# Reading a minibinder interface, change by change

The target is a response regulator receiver domain-containing protein from Desulfuromusa.

Target sequence: MERKALVVDDDVYCLDIFIEYLQDKGFNVASSLNPTCLLIEKKLAKCPMDVPCFGIILSDNQMPEMTGLEFFQYQSQRGCKIPVHRKALISGDISPKERDIAEGMGCQLFQKPTSLESIDAWIDSVLDERVNL

Starting binder sequence: MKTDEERAKELIEAIKELAKKVGASKLGRNAMRLYKEFKKAIEDGDKKASRRLLNIIEQYYLVLLSKSK

Predicted starting complex, target first:
């Protein structure tokens, strides 16, 4: 679980580059052109999972029908077991209102194009939870 | 000051060399397709699309640069 990542972006080239990056970091990577999880696919009122299904999620924000922010809010409202601080929006365009909402819920924001050092630092900080220093 | 077109051209030239250097021919081909789409967006006057595509091309450069280290 910890080394499993979900990448969501409606642009196949963005998916490909972040898949490549995360695979180089040792992740088993699942990808989708749309927000996806059992909640959305089965229209469930509550997440049926007992444990986090991914260690991290990287999602674009601007997508058809549901933004990345709306995806994370949808999951949080329905008992997603993935901690919200292990979810990141990587966006070229985020409004000040959307930024306030993301910061208030505690998900990570990155502006496209984003530095790999900042993503590396985030990954290291959220996946080393076993080491409480 | 560089135009978006001049910046994209510089990026794609660097991407081609980096992709060859690190053996990432798939990423190089994808970047060339992105550049073609960028040029089309410029021709169409679609500034939102051309700006988005430039950002993706720049992301390709950053990832390839990282792999070259």

All structures and binding outcomes here are computed predictions, not measurements.

## N30Y

N30, on the binder's second helix, lies against the target's Y13 and hydrogen-bonds to its D16. Would a tyrosine serve better?

Predicted affinity is lower, so the starting design remains the incumbent, the best design so far. Y30 touches both target residues but loses the hydrogen bond, which is probably worth more than the added bulk.

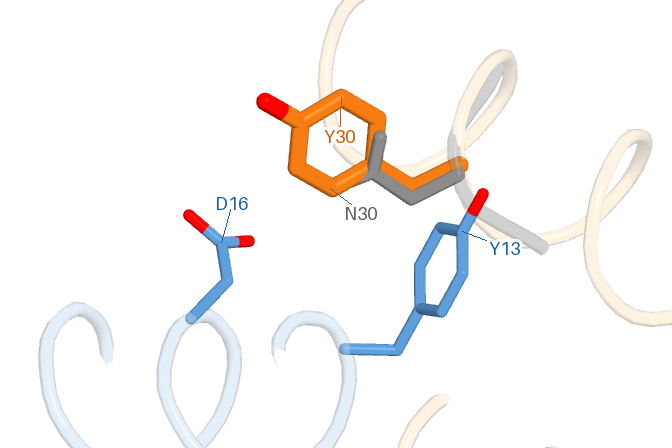
N30Y beside the target's Y13 and D16, with the old side chain gray, the new one orange and target residues blue. In every panel, a dashed line is a polar contact in that particular model; the discussion ignores those that don't recur across predictions.

## S66Y

On the binder's third helix, S66 only grazes the target's L116. What happens when it becomes tyrosine?

The variant comes out ahead in the prediction and becomes the incumbent. Y66 rests against the target's Y21, L116, E117 and D120 and hydrogen-bonds to D120. Elsewhere, binder L62 meets target P113, and binder K69 forms a salt bridge with target E117. The ring seems to cover surface that serine cannot reach, while placing its hydroxyl beside a polar partner.

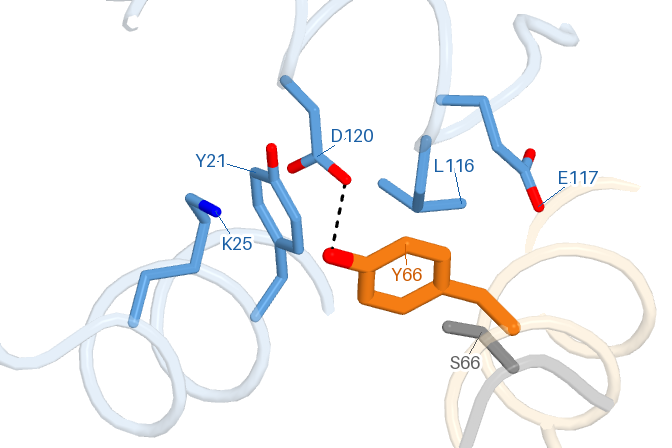
S66Y with the target's Y21, K25, L116, E117 and D120.

## V63L

A turn earlier in that helix, V63 contacts the target's I17 and L116. How much can leucine's extra carbon matter?

Predicted affinity is much higher, and V63L is carried forward. L63 lies against the target's I17, E20 and Y21, although binder Y60 loses its hydrogen bond to the backbone of target Y13. Longer reach probably improves the fit, and leucine also generally suits a helix better than valine does.

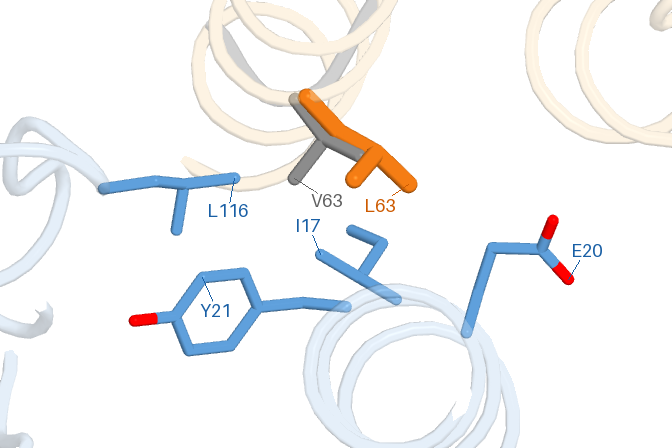
V63L amid the target's I17, E20, Y21 and L116.

## N30K, L34V and I56F

Binder N30 and L34 touch target Y13, N30 also bonds to target D16, and I56 on the third helix meets target C14. How do lysine at 30, valine at 34 and phenylalanine at 56 fare together?

They are predicted to destabilize the complex greatly, and none is kept. K30 makes a salt bridge with D16, V34 stays on Y13, and F56 spreads over the target's D11, Y13 and C14. However, binder N55, Y60 and L62 lose their packing against target P113, Y13 and T114, respectively. New contacts may come at the expense of the wider fit, though no single change can be blamed.

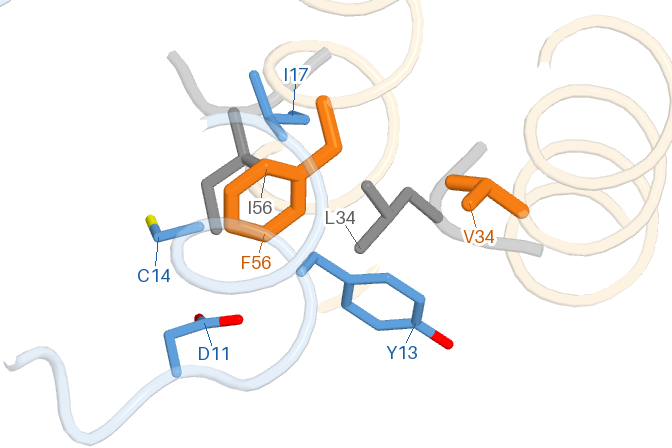
I56F and L34V near the target's D11, Y13, C14 and I17.

## K69R

At the binder's tail, K69 pairs with the target's negatively charged E117. Does arginine make a difference?

Predicted affinity is about the same, and the incumbent stays. R69 keeps the salt bridge, suggesting that either positive side chain can fill this role.

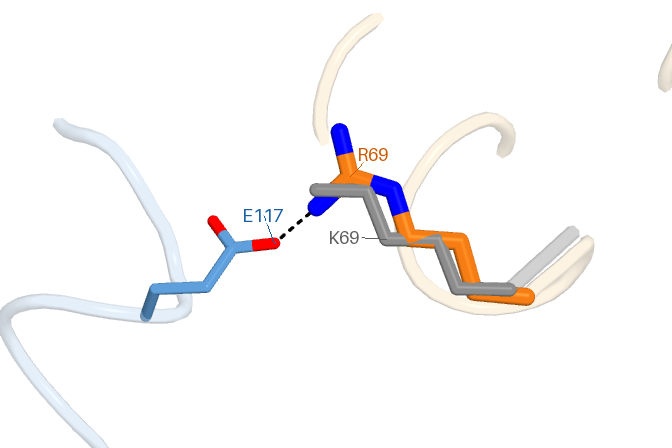
K69R next to the target's E117.

## K69Q

What if binder K69, the salt-bridge partner of target E117, becomes a neutral glutamine?

The variant comes out roughly level in the prediction, so lysine remains. Q69 hardly reaches E117. The bridge apparently contributes little, perhaps because a chain end tends to be mobile and exposed to water.

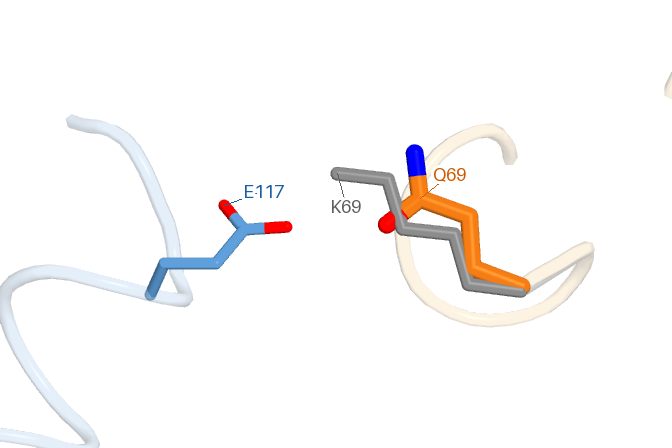
K69Q next to the target's E117.

## E58M, L63W and K69R

Binder E58 leans on target P113, binder L63 on target I17, E20 and Y21, and binder K69 pairs with target E117. What follows from installing methionine, tryptophan and arginine, respectively?

This combination comes out behind in the prediction and is set aside. M58 and R69 keep the old partners. W63 adds target L116 and a hydrogen bond to E20, while binder K67 loses its salt bridge to E20. Since K69R alone is neutral, suspicion falls on the other changes. The large ring may crowd its neighbors, but its effect cannot be separated from that of E58M.

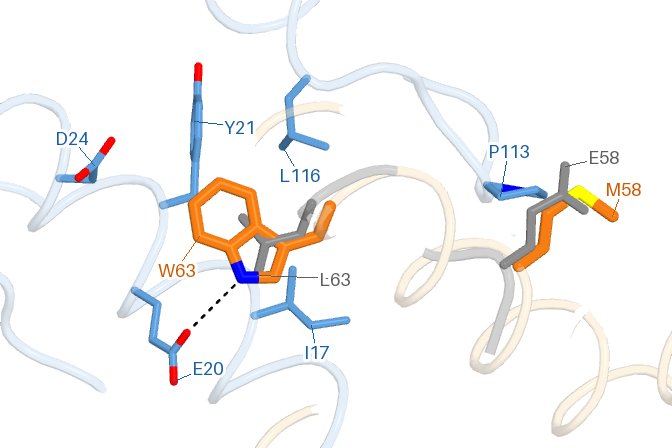
L63W and E58M with the target's I17, E20, Y21, D24, P113 and L116.

## R33K, L34F and R52E

The target's Y13 is brushed by binder R33 and contacted by binder L34, while its D11 forms a salt bridge with binder R52. How does the complex respond to lysine at 33, phenylalanine at 34 and glutamate at 52?

Predicted affinity is far lower, leaving the incumbent in place. F34 still meets Y13, but neither K33 nor E52 holds a lasting contact. Reversing the charge near D11 is a plausible cause, though that change is not tested alone.

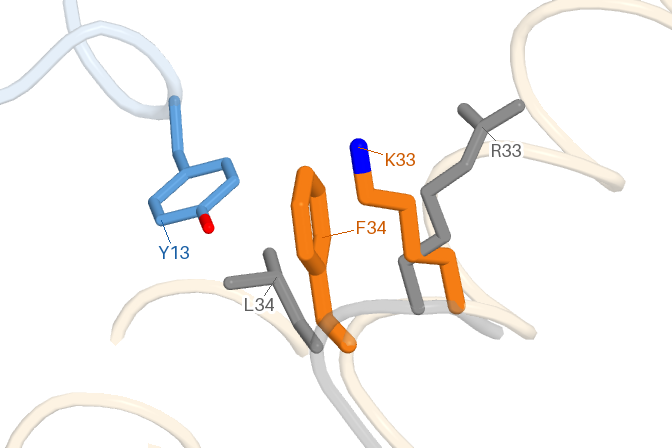
L34F and R33K around the target's Y13.

## Y60Q

Y60, on the binder's third helix, lies against the target's Y13 and I17 and hydrogen-bonds to its D16. Can glutamine take its place?

The change is predicted to destabilize the complex and is dropped. Q60 retains only I17. Binder R33 and E37 pick up contacts with Y13, but these apparently cannot replace the ring's broad surface and the bond to D16.

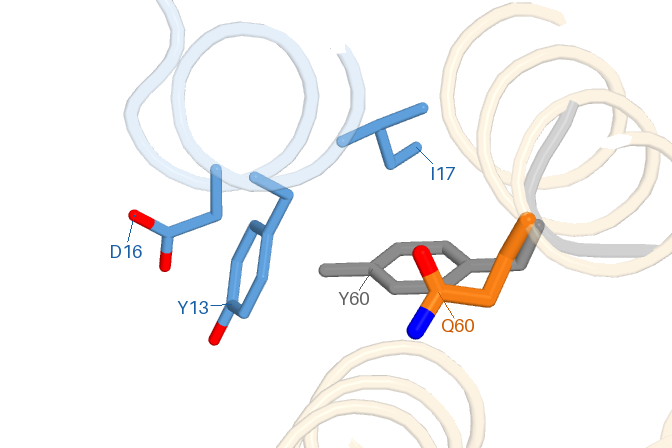
Y60Q with the target's Y13, D16 and I17.

## N30I

Binder N30 still touches target Y13 and bonds to target D16. Would hydrophobic isoleucine suit this spot?

In the prediction the variant falls behind, so asparagine stays. I30 keeps the contact with Y13, but its side chain cannot hydrogen-bond. As with N30Y, losing the bond to D16 is the likely cost.

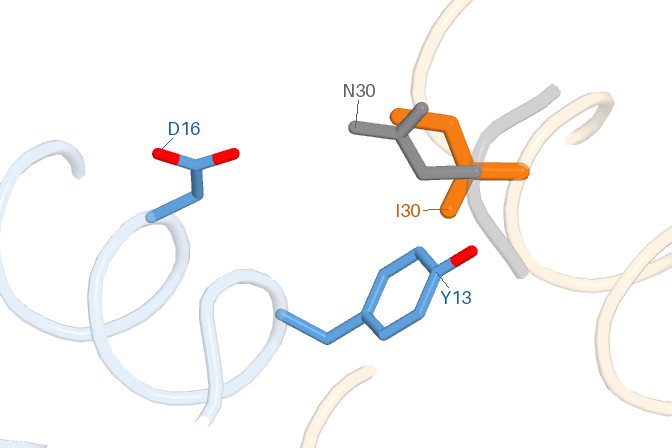
N30I beside the target's Y13 and D16.

## L62A

From the binder's third helix, L62 rests on the target's loop residues P113 and T114. What does trimming it to alanine do?

Predicted affinity is lower, and leucine is retained. A62 only skims the target's T114 and L116, so a methyl group appears too short to cover the loop.

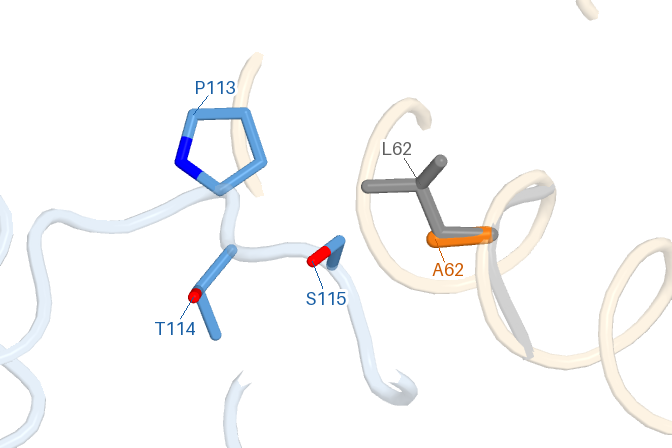
L62A by the target's P113, T114 and S115.

## Y66L

Binder Y66 contacts the target's Y21, L116, E117 and D120, with a hydrogen bond to D120. Could leucine do the same job?

The variant comes out far behind in the prediction and is discarded. Its placement on the target is too uncertain for contacts to be read. Leucine lacks both ring and hydroxyl, and either loss might matter.

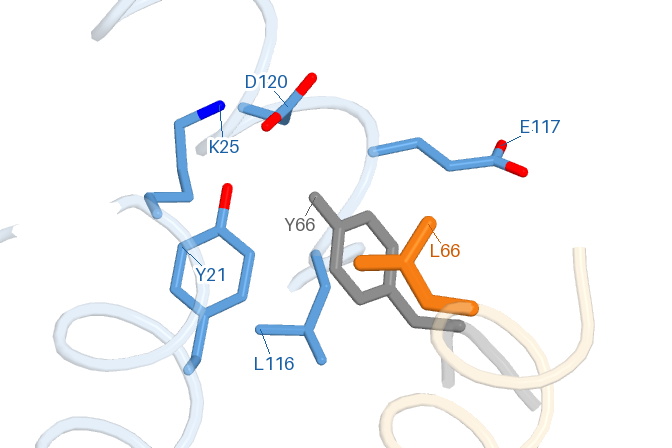
Y66L with the target's Y21, K25, L116, E117 and D120.

## L27Q, L34A and N55D

On the binder's second helix, L27 touches target E20 and L34 touches target Y13; on its third, N55 meets target P113. Where do glutamine, alanine and aspartate, in that order, leave the design?

Together they are predicted to stabilize the complex, and all three enter the incumbent. Q27 keeps E20 and adds a hydrogen bond to target D16, while D55 stays on P113. A34 touches Y13 and bonds to it through the backbone. Binder R33 and E37 also settle against Y13, E37 with a hydrogen bond, though binder L62 lets go of target T114. The smaller alanine may make room for Y13, but the credit belongs to the set.

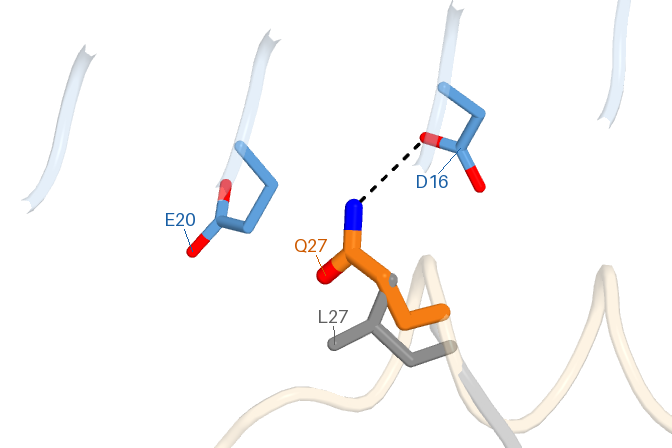
L27Q beside the target's D16 and E20.

## L63V

Binder L63 now contacts the target's I17, E20, Y21 and L116. What does a return to valine bring in this new setting?

It brings lower predicted affinity, so leucine stays. V63 holds only L116. Binder Q27 shifts its hydrogen bond from target D16 to E20, and binder N30 slips off target Y13. The reversal supports the idea that this position needs leucine's reach.

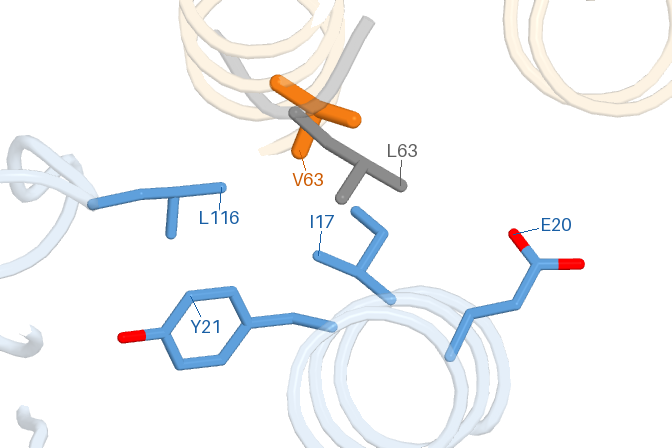
L63V amid the target's I17, E20, Y21 and L116.

## Q59S

Q59, on the binder's third helix, touches the target's I17, F18 and P113 and hydrogen-bonds to the backbone of its T114. How does serine, also polar but shorter, compare?

It comes out behind in the prediction and is not adopted. S59 loses the hydrogen bond and only brushes I17 and P113, while binder D55 and L62 also lose P113. Glutamine's length probably lets it span the target's helix and loop.

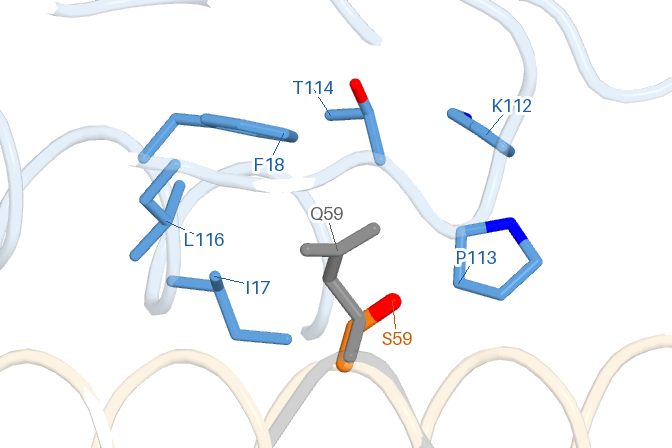
Q59S with the target's I17, F18, K112, P113, T114 and L116.

## I56V

In the incumbent, I56 on the third helix lies against the target's Y13. Does shortening it to valine matter?

Predicted affinity is essentially unchanged, and the incumbent stands. V56 still meets Y13, and binder L53 joins it there, perhaps making up for the missing carbon.

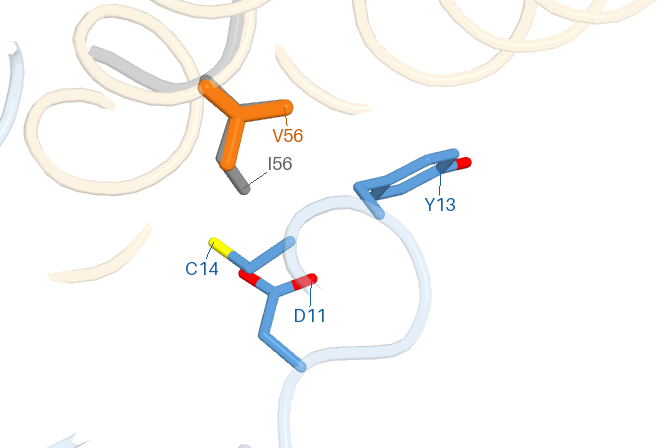
I56V near the target's D11, Y13 and C14.

## K26E, L53P and K67A

Binder K26 forms a salt bridge with target D16, binder L53 grazes target Y13, and binder K67 bridges to target E20 and D24. What comes of making them glutamate, proline and alanine, respectively?

The changes are predicted to destabilize the complex severely and are left out. No reliable binding arrangement emerges, so any explanation rests on general chemistry. E26 could repel D16, proline could disrupt the third helix, and A67 cannot form salt bridges. Their separate shares are unknown.

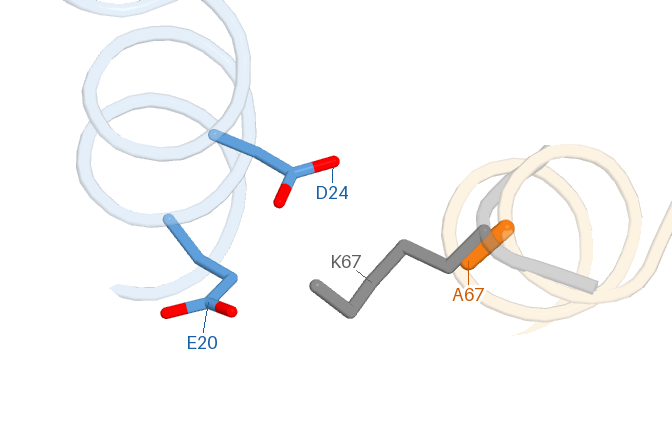
K67A near the target's E20 and D24, with the variant laid onto the incumbent's pose.

## Y66N

Binder Y66 still covers the target's Y21, L116 and E117 and bonds to its D120. Can asparagine, another hydrogen-bond donor, stand in?

Predicted affinity is much lower, and tyrosine remains. N66 reaches only L116, and binder L62 loses target P113. Together with the serine and leucine results, this suggests that the site rewards tyrosine's combination of length, flat surface and polar tip.

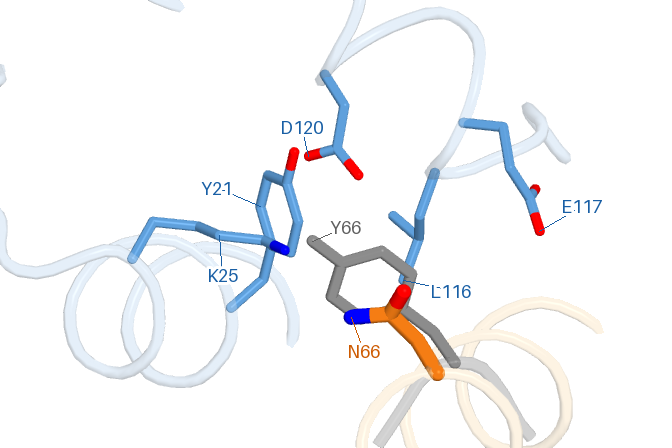
Y66N with the target's Y21, K25, L116, E117 and D120.

## What this target wants from a binder

The best design overall carries L27Q, L34A, N55D, V63L and S66Y. It comes out far ahead of the start in the prediction, with a confidently modelled interface.

Final binder sequence: MKTDEERAKELIEAIKELAKKVGASKQGRNAMRAYKEFKKAIEDGDKKASRRLLDIIEQYYLLLLYKSK

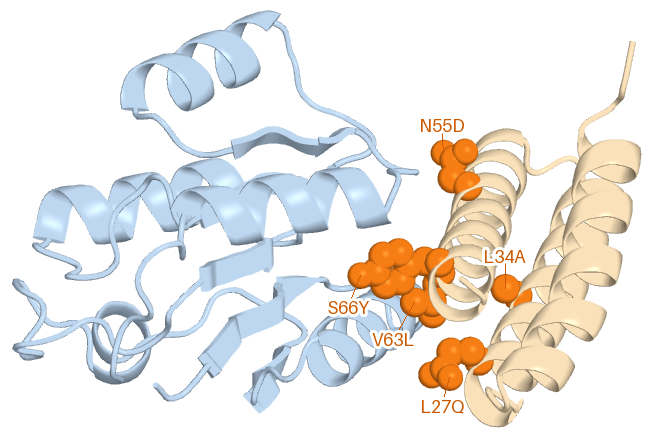
The whole final complex, with the target pale blue, the binder pale orange and side chains that differ from the start as orange spheres.

The predictions favor an interface carried by the binder's third helix. The clearest preferences are tyrosine at 66, reaching the target's Y21, L116 and D120, and leucine at 63, covering its I17 and Y21. Binder Q59 and L62 supply the length to meet the target's loop at P113, and binder Y60 lays a ring against target Y13 and I17.

On the second helix, the predictions favor polar partners for target D16, notably asparagine at 30. Binder Q27 and A34 are supported only as a set with D55. Binder position 69 tolerates arginine or glutamine, and 56 tolerates valine.

The predictions argue against smaller side chains at binder positions 59, 60, 62, 63 and 66, and against trading the hydrogen bond at 30 for bulk. More tentatively, since the evidence comes from combined changes, they favor keeping binder K26, R52 and K67 positive opposite the target's acidic residues, and avoiding proline in the third helix or large rings at 34, 56 and 63.